How does a binder grip a surface where oily side chains sit right beside charged ones? That is the problem posed by this site on a PRD domain protein from Lactobacillus, a mix of helices and loops. Hiding carbon from water tends to pay, while burying a charge without a partner is costly.

The target sequence: MKVELYKEFQKYIAKSNYKDELRRVMVYVVSLIHQNKLHPSDIETQILGNHLSEMVNRAKNGKKLEKVDKKIFAKVSQQSLEMSQQVVDFIDNNIGKIAESEKYVLSIHFENMKLD

The starting binder, a nanobody: QVQLQESGGGLVQAGGSLRLSCAASGHTLRIGDIGWFRQAPGKEREFVGAINLIFGRTSYADSVKDRFTISRDNAKNTVYLEMNNLKPEDTAVYYCAALRPFGSGELRAENADYWGQGTQVTVSS

Folding the sequences together gives this model.
Amino acid sequence: MKVELYKEFQKYIAKSNYKDELRRVMVYVVSLIHQNKLHPSDIETQILGNHLSEMVNRAKNGKKLEKVDKKIFAKVSQQSLEMSQQVVDFIDNNIGKIAESEKYVLSIHFENMKLD
Amino acid sequence: QVQLQESGGGLVQAGGSLRLSCAASGHTLRIGDIGWFRQAPGKEREFVGAINLIFGRTSYADSVKDRFTISRDNAKNTVYLEMNNLKPEDTAVYYCAALRPFGSGELRAENADYWGQGTQVTVSS
Repeated sequence: MKVELYKEFQKYIAKSNYKDELRRVMVYVVSLIHQNKLHPSDIETQILGNHLSEMVNRAKNGKKLEKVDKKIFAKVSQQSLEMSQQVVDFIDNNIGKIAESEKYVLSIHFENMKLD
Repeated sequence: QVQLQESGGGLVQAGGSLRLSCAASGHTLRIGDIGWFRQAPGKEREFVGAINLIFGRTSYADSVKDRFTISRDNAKNTVYLEMNNLKPEDTAVYYCAALRPFGSGELRAENADYWGQGTQVTVSS
């Protein structure tokens, strides 16, 4: 594995009931962050790490995130939505089905990495 | 940077109703929880109620939960406080406040990231 995980991600892997699955998702997400030239802070990676852990838990347990009002996300960039869709597709294909709302909520994490 | 602006305050008779607005502008995707606090003269600022903008979940202080309703218009980035059956004890400056998404805990005065300037509500007997 050539991708280095953020130190904040490793804490969530250590606590996870699904360590292998979470690690695979986190490696994929770090690659996407690099490909999109984003530079998250330690706080942003901590918050994202917790969220990815929750997504994997929902996928493994068949839990569905609540529906969201898509108008909240009208200002989210296409870049952030595309990154989020890629992560959701990865989870759907490799771990378990999750709700459409996961794309929208995850996109806030990527969008806030673009904001100062 | 997020700016919050309250409006809709004024003088109202006891038993009456009033609707406050909090308009958010700037980097509004940095708002997860948004809500209302109030401060009467000589008293500490107290929580009134809040809404999570992502999921729409509301919470209220016990003193207002049967009389006040928080709602939102996400297209306008605006949150409303509908106050019914107003009492003289509801007289205060009402402040809008917000907390970033995915932060630890719920919105409290101690953890709010953004504050409005306040709007006066006066309830006459």

Every structure and binding verdict here is computed, and none has been checked by experiment. Residues are numbered sequentially along each chain, without antibody conventions. Each variant swaps binder residues in the running best, initially the starting design, and is compared with it.

Would dropping I54->V from consideration mean missing a better binder?

Prediction: No, binding declines. I54, in CDR2, rests against target I108. Valine is one carbon shorter and only grazes that residue and its neighbours, so reach probably matters here. I54 stays.

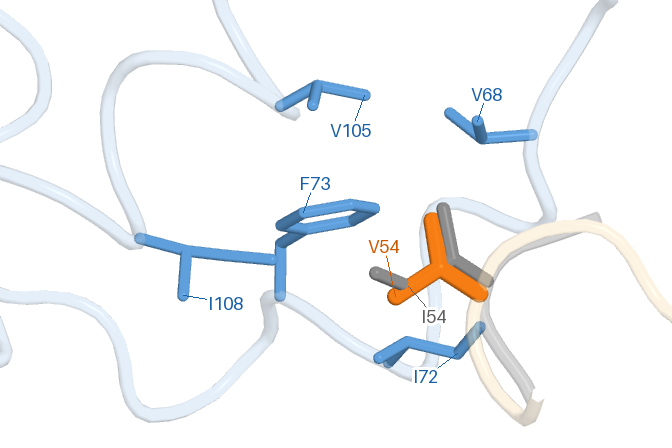
I54->V, with the old side chain in gray, the new one in orange, and target V68, I72, F73, V105 and I108 in blue. Each close-up shows one of several predicted models, with close polar atoms joined by dashes; the text goes by what most predictions agree on, which may be fewer bonds.

How does L29->N change binding to the target?

Prediction: It erodes binding. In CDR1, L29 lies against target K75 and V76, whereas asparagine makes only glancing contact. A polar amide is likely a poor partner for valine and the carbon stem of lysine. The swap is set aside.

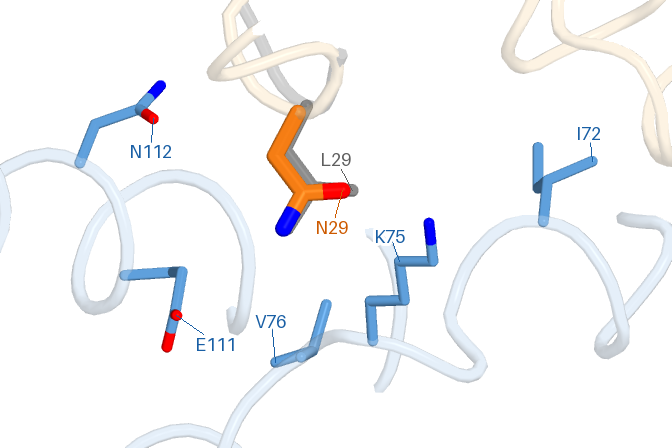
L29->N beside target I72, K75, V76, E111 and N112.

Is L29->T + F55->V likely to make the binder stickier?

Prediction: No, far less sticky. The variant replaces both the leucine on target K75 and V76 and the CDR2 ring that covers target L65, E66, V68 and V105. No reliable bound structure emerges, so lost hydrophobic coverage is only a plausible explanation. Neither swap is kept.

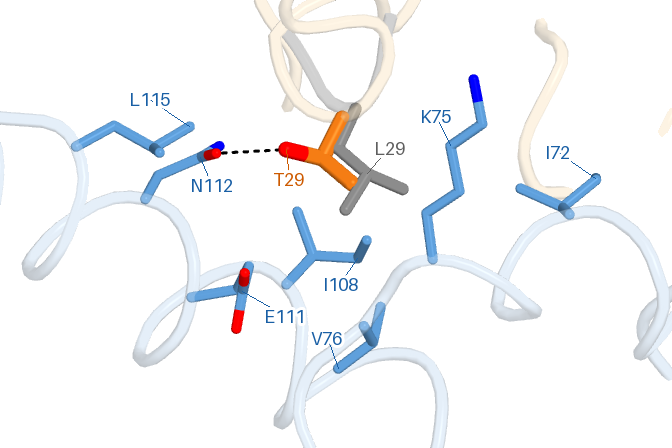
L29->T among target residues including K75, V76 and I108.

After L29->N + F55->H, does the binder attach better than before?

Prediction: No, much less well, and its placement on the target is uncertain. Asparagine was already unfavorable alone. Trading F55 for a smaller, more polar ring may add to the damage by weakening its fit against target L65 and V68. The starting design remains the running best.

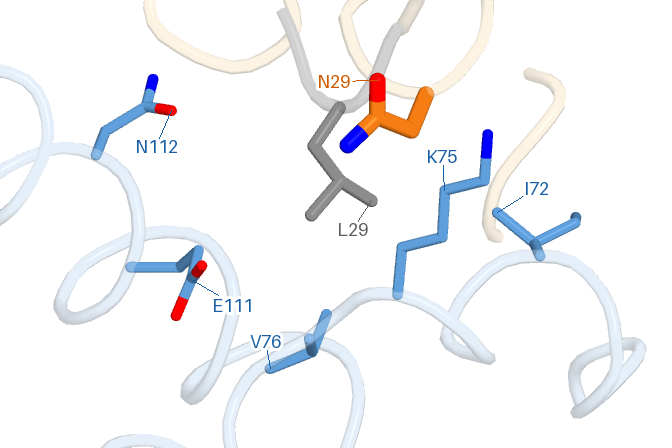
The L29->N swap of this pair, near target I72, K75 and V76.

Does I54->H + F102->Q weaken binding?

Prediction: Yes, greatly. Both original residues touch target I108, and F102, in CDR3, also meets target I47, V105 and H109. Two polar replacements may suit this largely oily patch poorly, but there is no dependable structure, and the blame cannot be divided. Both are discarded.

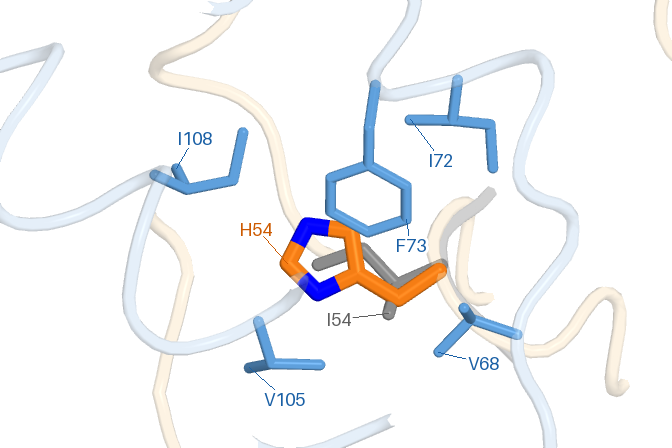
I54->H with target V68, I72, F73, V105 and I108.

Is T28->V + F55->Y a gain or a loss for binding?

Prediction: Seemingly a wash. Binder position 28 only brushes target K75 with either side chain. Tyrosine at 55 keeps the contacts with target L65, E66 and V68, though not V105, which suggests that a six-membered aromatic ring does much of the work. The running best is unchanged.

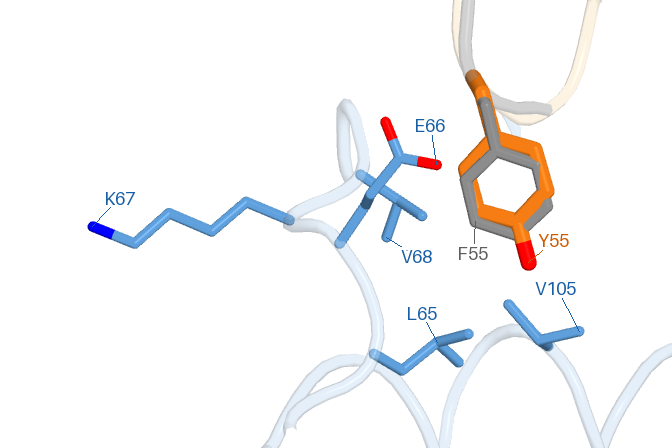
F55->Y beside target L65, E66, K67, V68 and V105.

Would passing over L29->I + R57->H mean missing a better binder?

Prediction: Yes, this one binds better. Isoleucine holds on to target V76 and exchanges K75 for the more hydrophobic I108. At binder position 57, a salt bridge to target E66 becomes a hydrogen bond, and binder I54 picks up target I72. A snugger oily fit may be the reason, though neither swap is tested alone. Both enter the running best.

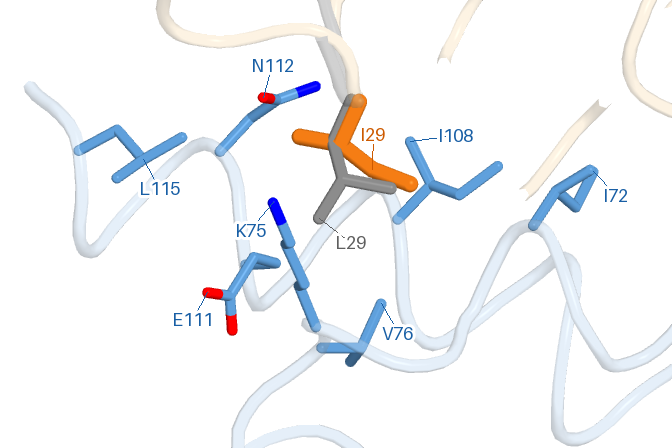
L29->I amid target residues including I72, K75, V76 and I108.

What does R30->Y + F55->V do to binding?

Prediction: It erodes binding severely. In the running best, R30 leans on target L115 and forms a salt bridge with D116. Tyrosine cannot supply that charge, and valine lacks the ring that F55 lays against target L65, E66 and V68. Either loss could matter, but the variant cannot be placed reliably. Neither swap goes forward.

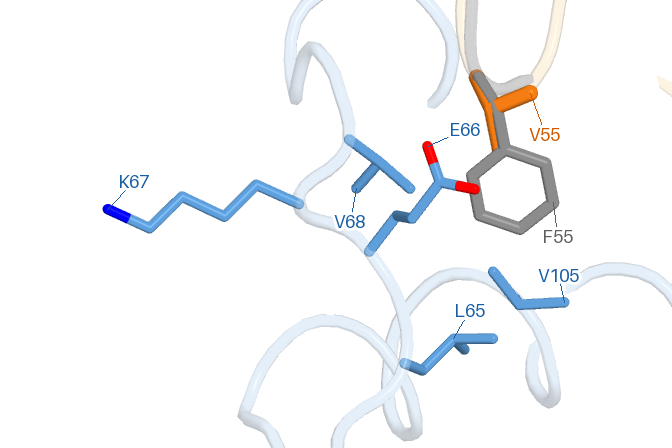
F55->V, with the variant laid onto the earlier design's pose, near target L65, E66, V68 and V105.

Is P101->Y likely to make the binder stickier?

Prediction: Yes, likely stickier. The CDR3 proline hardly reaches target I108, while tyrosine settles against target I43, E44 and I47. Elsewhere, binder I54 shifts from target I72 to F73, and binder F102 lets go of target I47. The large ring probably helps by covering more surface. Y101 joins the running best.

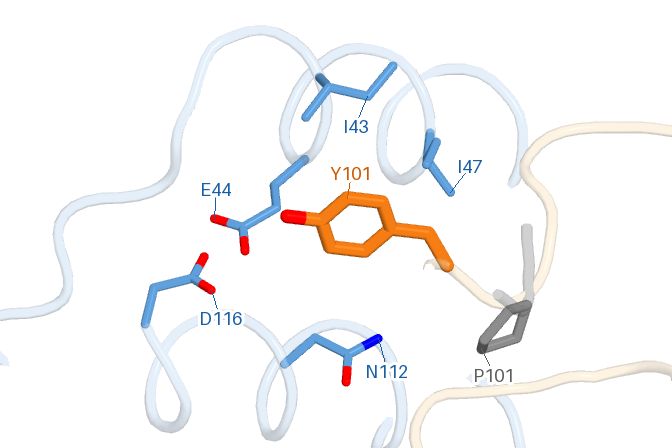
P101->Y, with the old binder laid onto the new pose, near target I43, E44 and I47.

With S104->P, does the binder attach better than before?

Prediction: No, less well. Serine touches target I47, but proline finds no lasting contact. Binder Y101 also loses target I43 and E44, and binder I54 loses target F73, although binder F102 regains I47. Proline restricts the backbone and may bend CDR3 into a less useful shape. S104 stays.

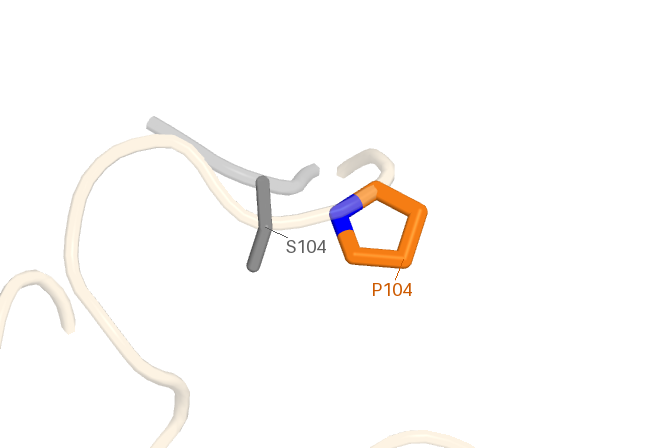
S104->P, with the old binder laid onto the new pose and no target residue close enough to draw.

Does I29->F + Y101->R weaken binding?

Prediction: Yes, by a lot. I29, by now nestled against target I72, V76 and I108, gives way to a ring that meets I108, E111 and L115. Arginine at 101 touches target I108 in place of I43, E44 and I47. The binder also loses its R30 salt bridge and the contacts of I54 with target I108 and F55 with target V105. Such scattered losses suggest a shifted interface, and the pair is dropped.

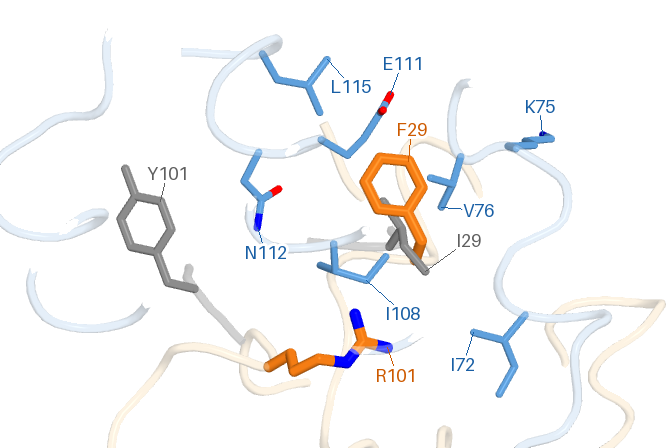
I29->F + Y101->R, with target residues including I72, V76, I108, E111 and L115.

Does F55->G + H57->S come out as a gain or a loss?

Prediction: Seemingly a large loss. Neither new residue keeps a stable hold on the target. Gone are the ring's contacts with target L65, E66, V68 and V105 and the hydrogen bond to E66, presumably because the replacements are too small to reach. F55 and H57 remain.

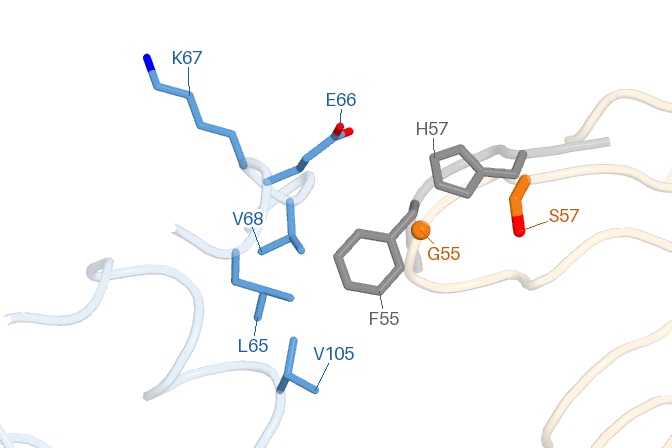
F55->G + H57->S beside target L65, E66, K67, V68 and V105.

Would leaving out I29->H + G103->I mean missing a better binder?

Prediction: No, binding falls sharply. Histidine touches target E111 instead of the oily trio of I72, V76 and I108, while binder position 103 only skims target I47 either way. Binder Y101 moves from target I43, E44 and I47 to I108 and H109, and binder F102 picks up I47. Lost packing at 29 is a plausible cause, though the pair does not isolate it. Neither swap is kept.

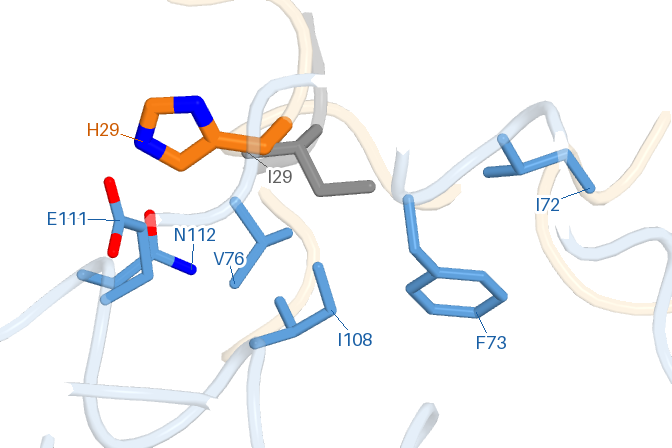
I29->H near target I72, V76, I108 and E111.

How does F102->G + G103->Y affect binding?

Prediction: It boosts binding. The swapped residues' own contacts do not explain why: glycine gives up the packing on target V105 and I108, and Y103 has no consistent target partner. Binder Y101, however, leaves target I43 and E44 to lie against I108 and H109, hydrogen bonding to the latter, while binder I54 loses target F73. Perhaps glycine gives Y101 room to settle, since a similar move in the previous variant lacked that hydrogen bond. Both swaps enter the running best.

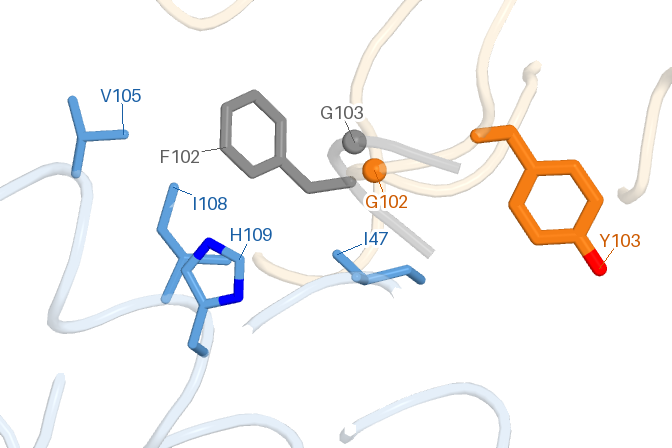
F102->G + G103->Y with target I47, V105, I108 and H109.

Is F55->W likely to make the binder stickier?

Prediction: No, likely less sticky. Tryptophan keeps the contacts with target L65, E66 and V68 and adds V105, but binder H57 loses its hydrogen bond to target E66. The bulkier ring may disturb its neighbour at a cost greater than the extra packing repays. F55 stays.

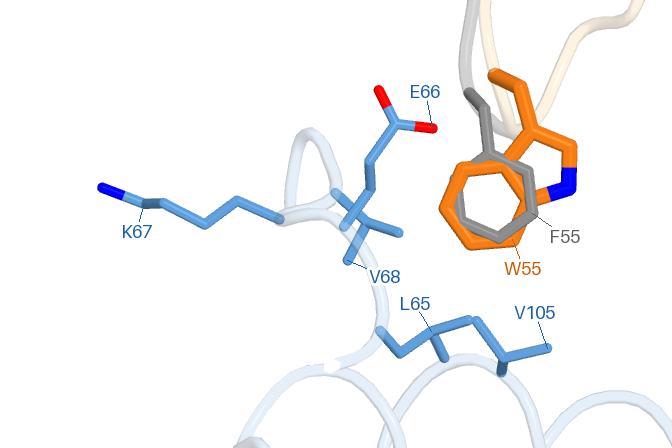
F55->W beside target L65, E66, K67, V68 and V105.

The overall best carries L29->I + R57->H + P101->Y + F102->G + G103->Y. It is predicted to bind far better than the starting design, with a confidently modelled interface.

Its sequence: QVQLQESGGGLVQAGGSLRLSCAASGHTIRIGDIGWFRQAPGKEREFVGAINLIFGHTSYADSVKDRFTISRDNAKNTVYLEMNNLKPEDTAVYYCAALRYGYSGELRAENADYWGQGTQVTVSS

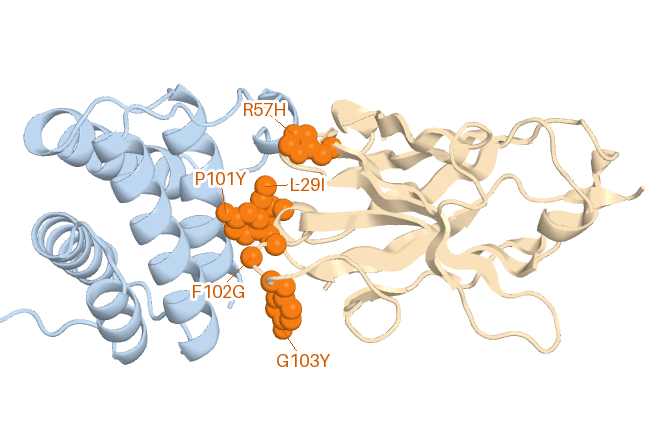
The whole final complex, with the target in pale blue, the binder in pale orange, and side chains that differ from the start as orange spheres.

The predictions favor a binder that surrounds target I108 with well-fitted hydrophobic surface. That means an aliphatic side chain at 29, such as isoleucine, which also reaches target V76, along with isoleucine at 54 and tyrosine at 101. The tyrosine covers target V105, I108 and H109 and hydrogen bonds to H109 when accompanied by G102 and Y103.

Over target L65, E66 and V68, they favor phenylalanine at binder position 55, with tyrosine apparently tolerated, and a hydrogen bond partner for E66 at 57. Two untested binder residues complete the modelled interface: H27 rests on target L115, and framework N74 touches target I72 and hydrogen bonds to D69.

The changes to avoid, on these predictions, are polar residues at 29, a shorter side chain at 54, tryptophan at 55 and proline at 104. Every variant that shrinks F55 also fares much worse, though always alongside a second swap.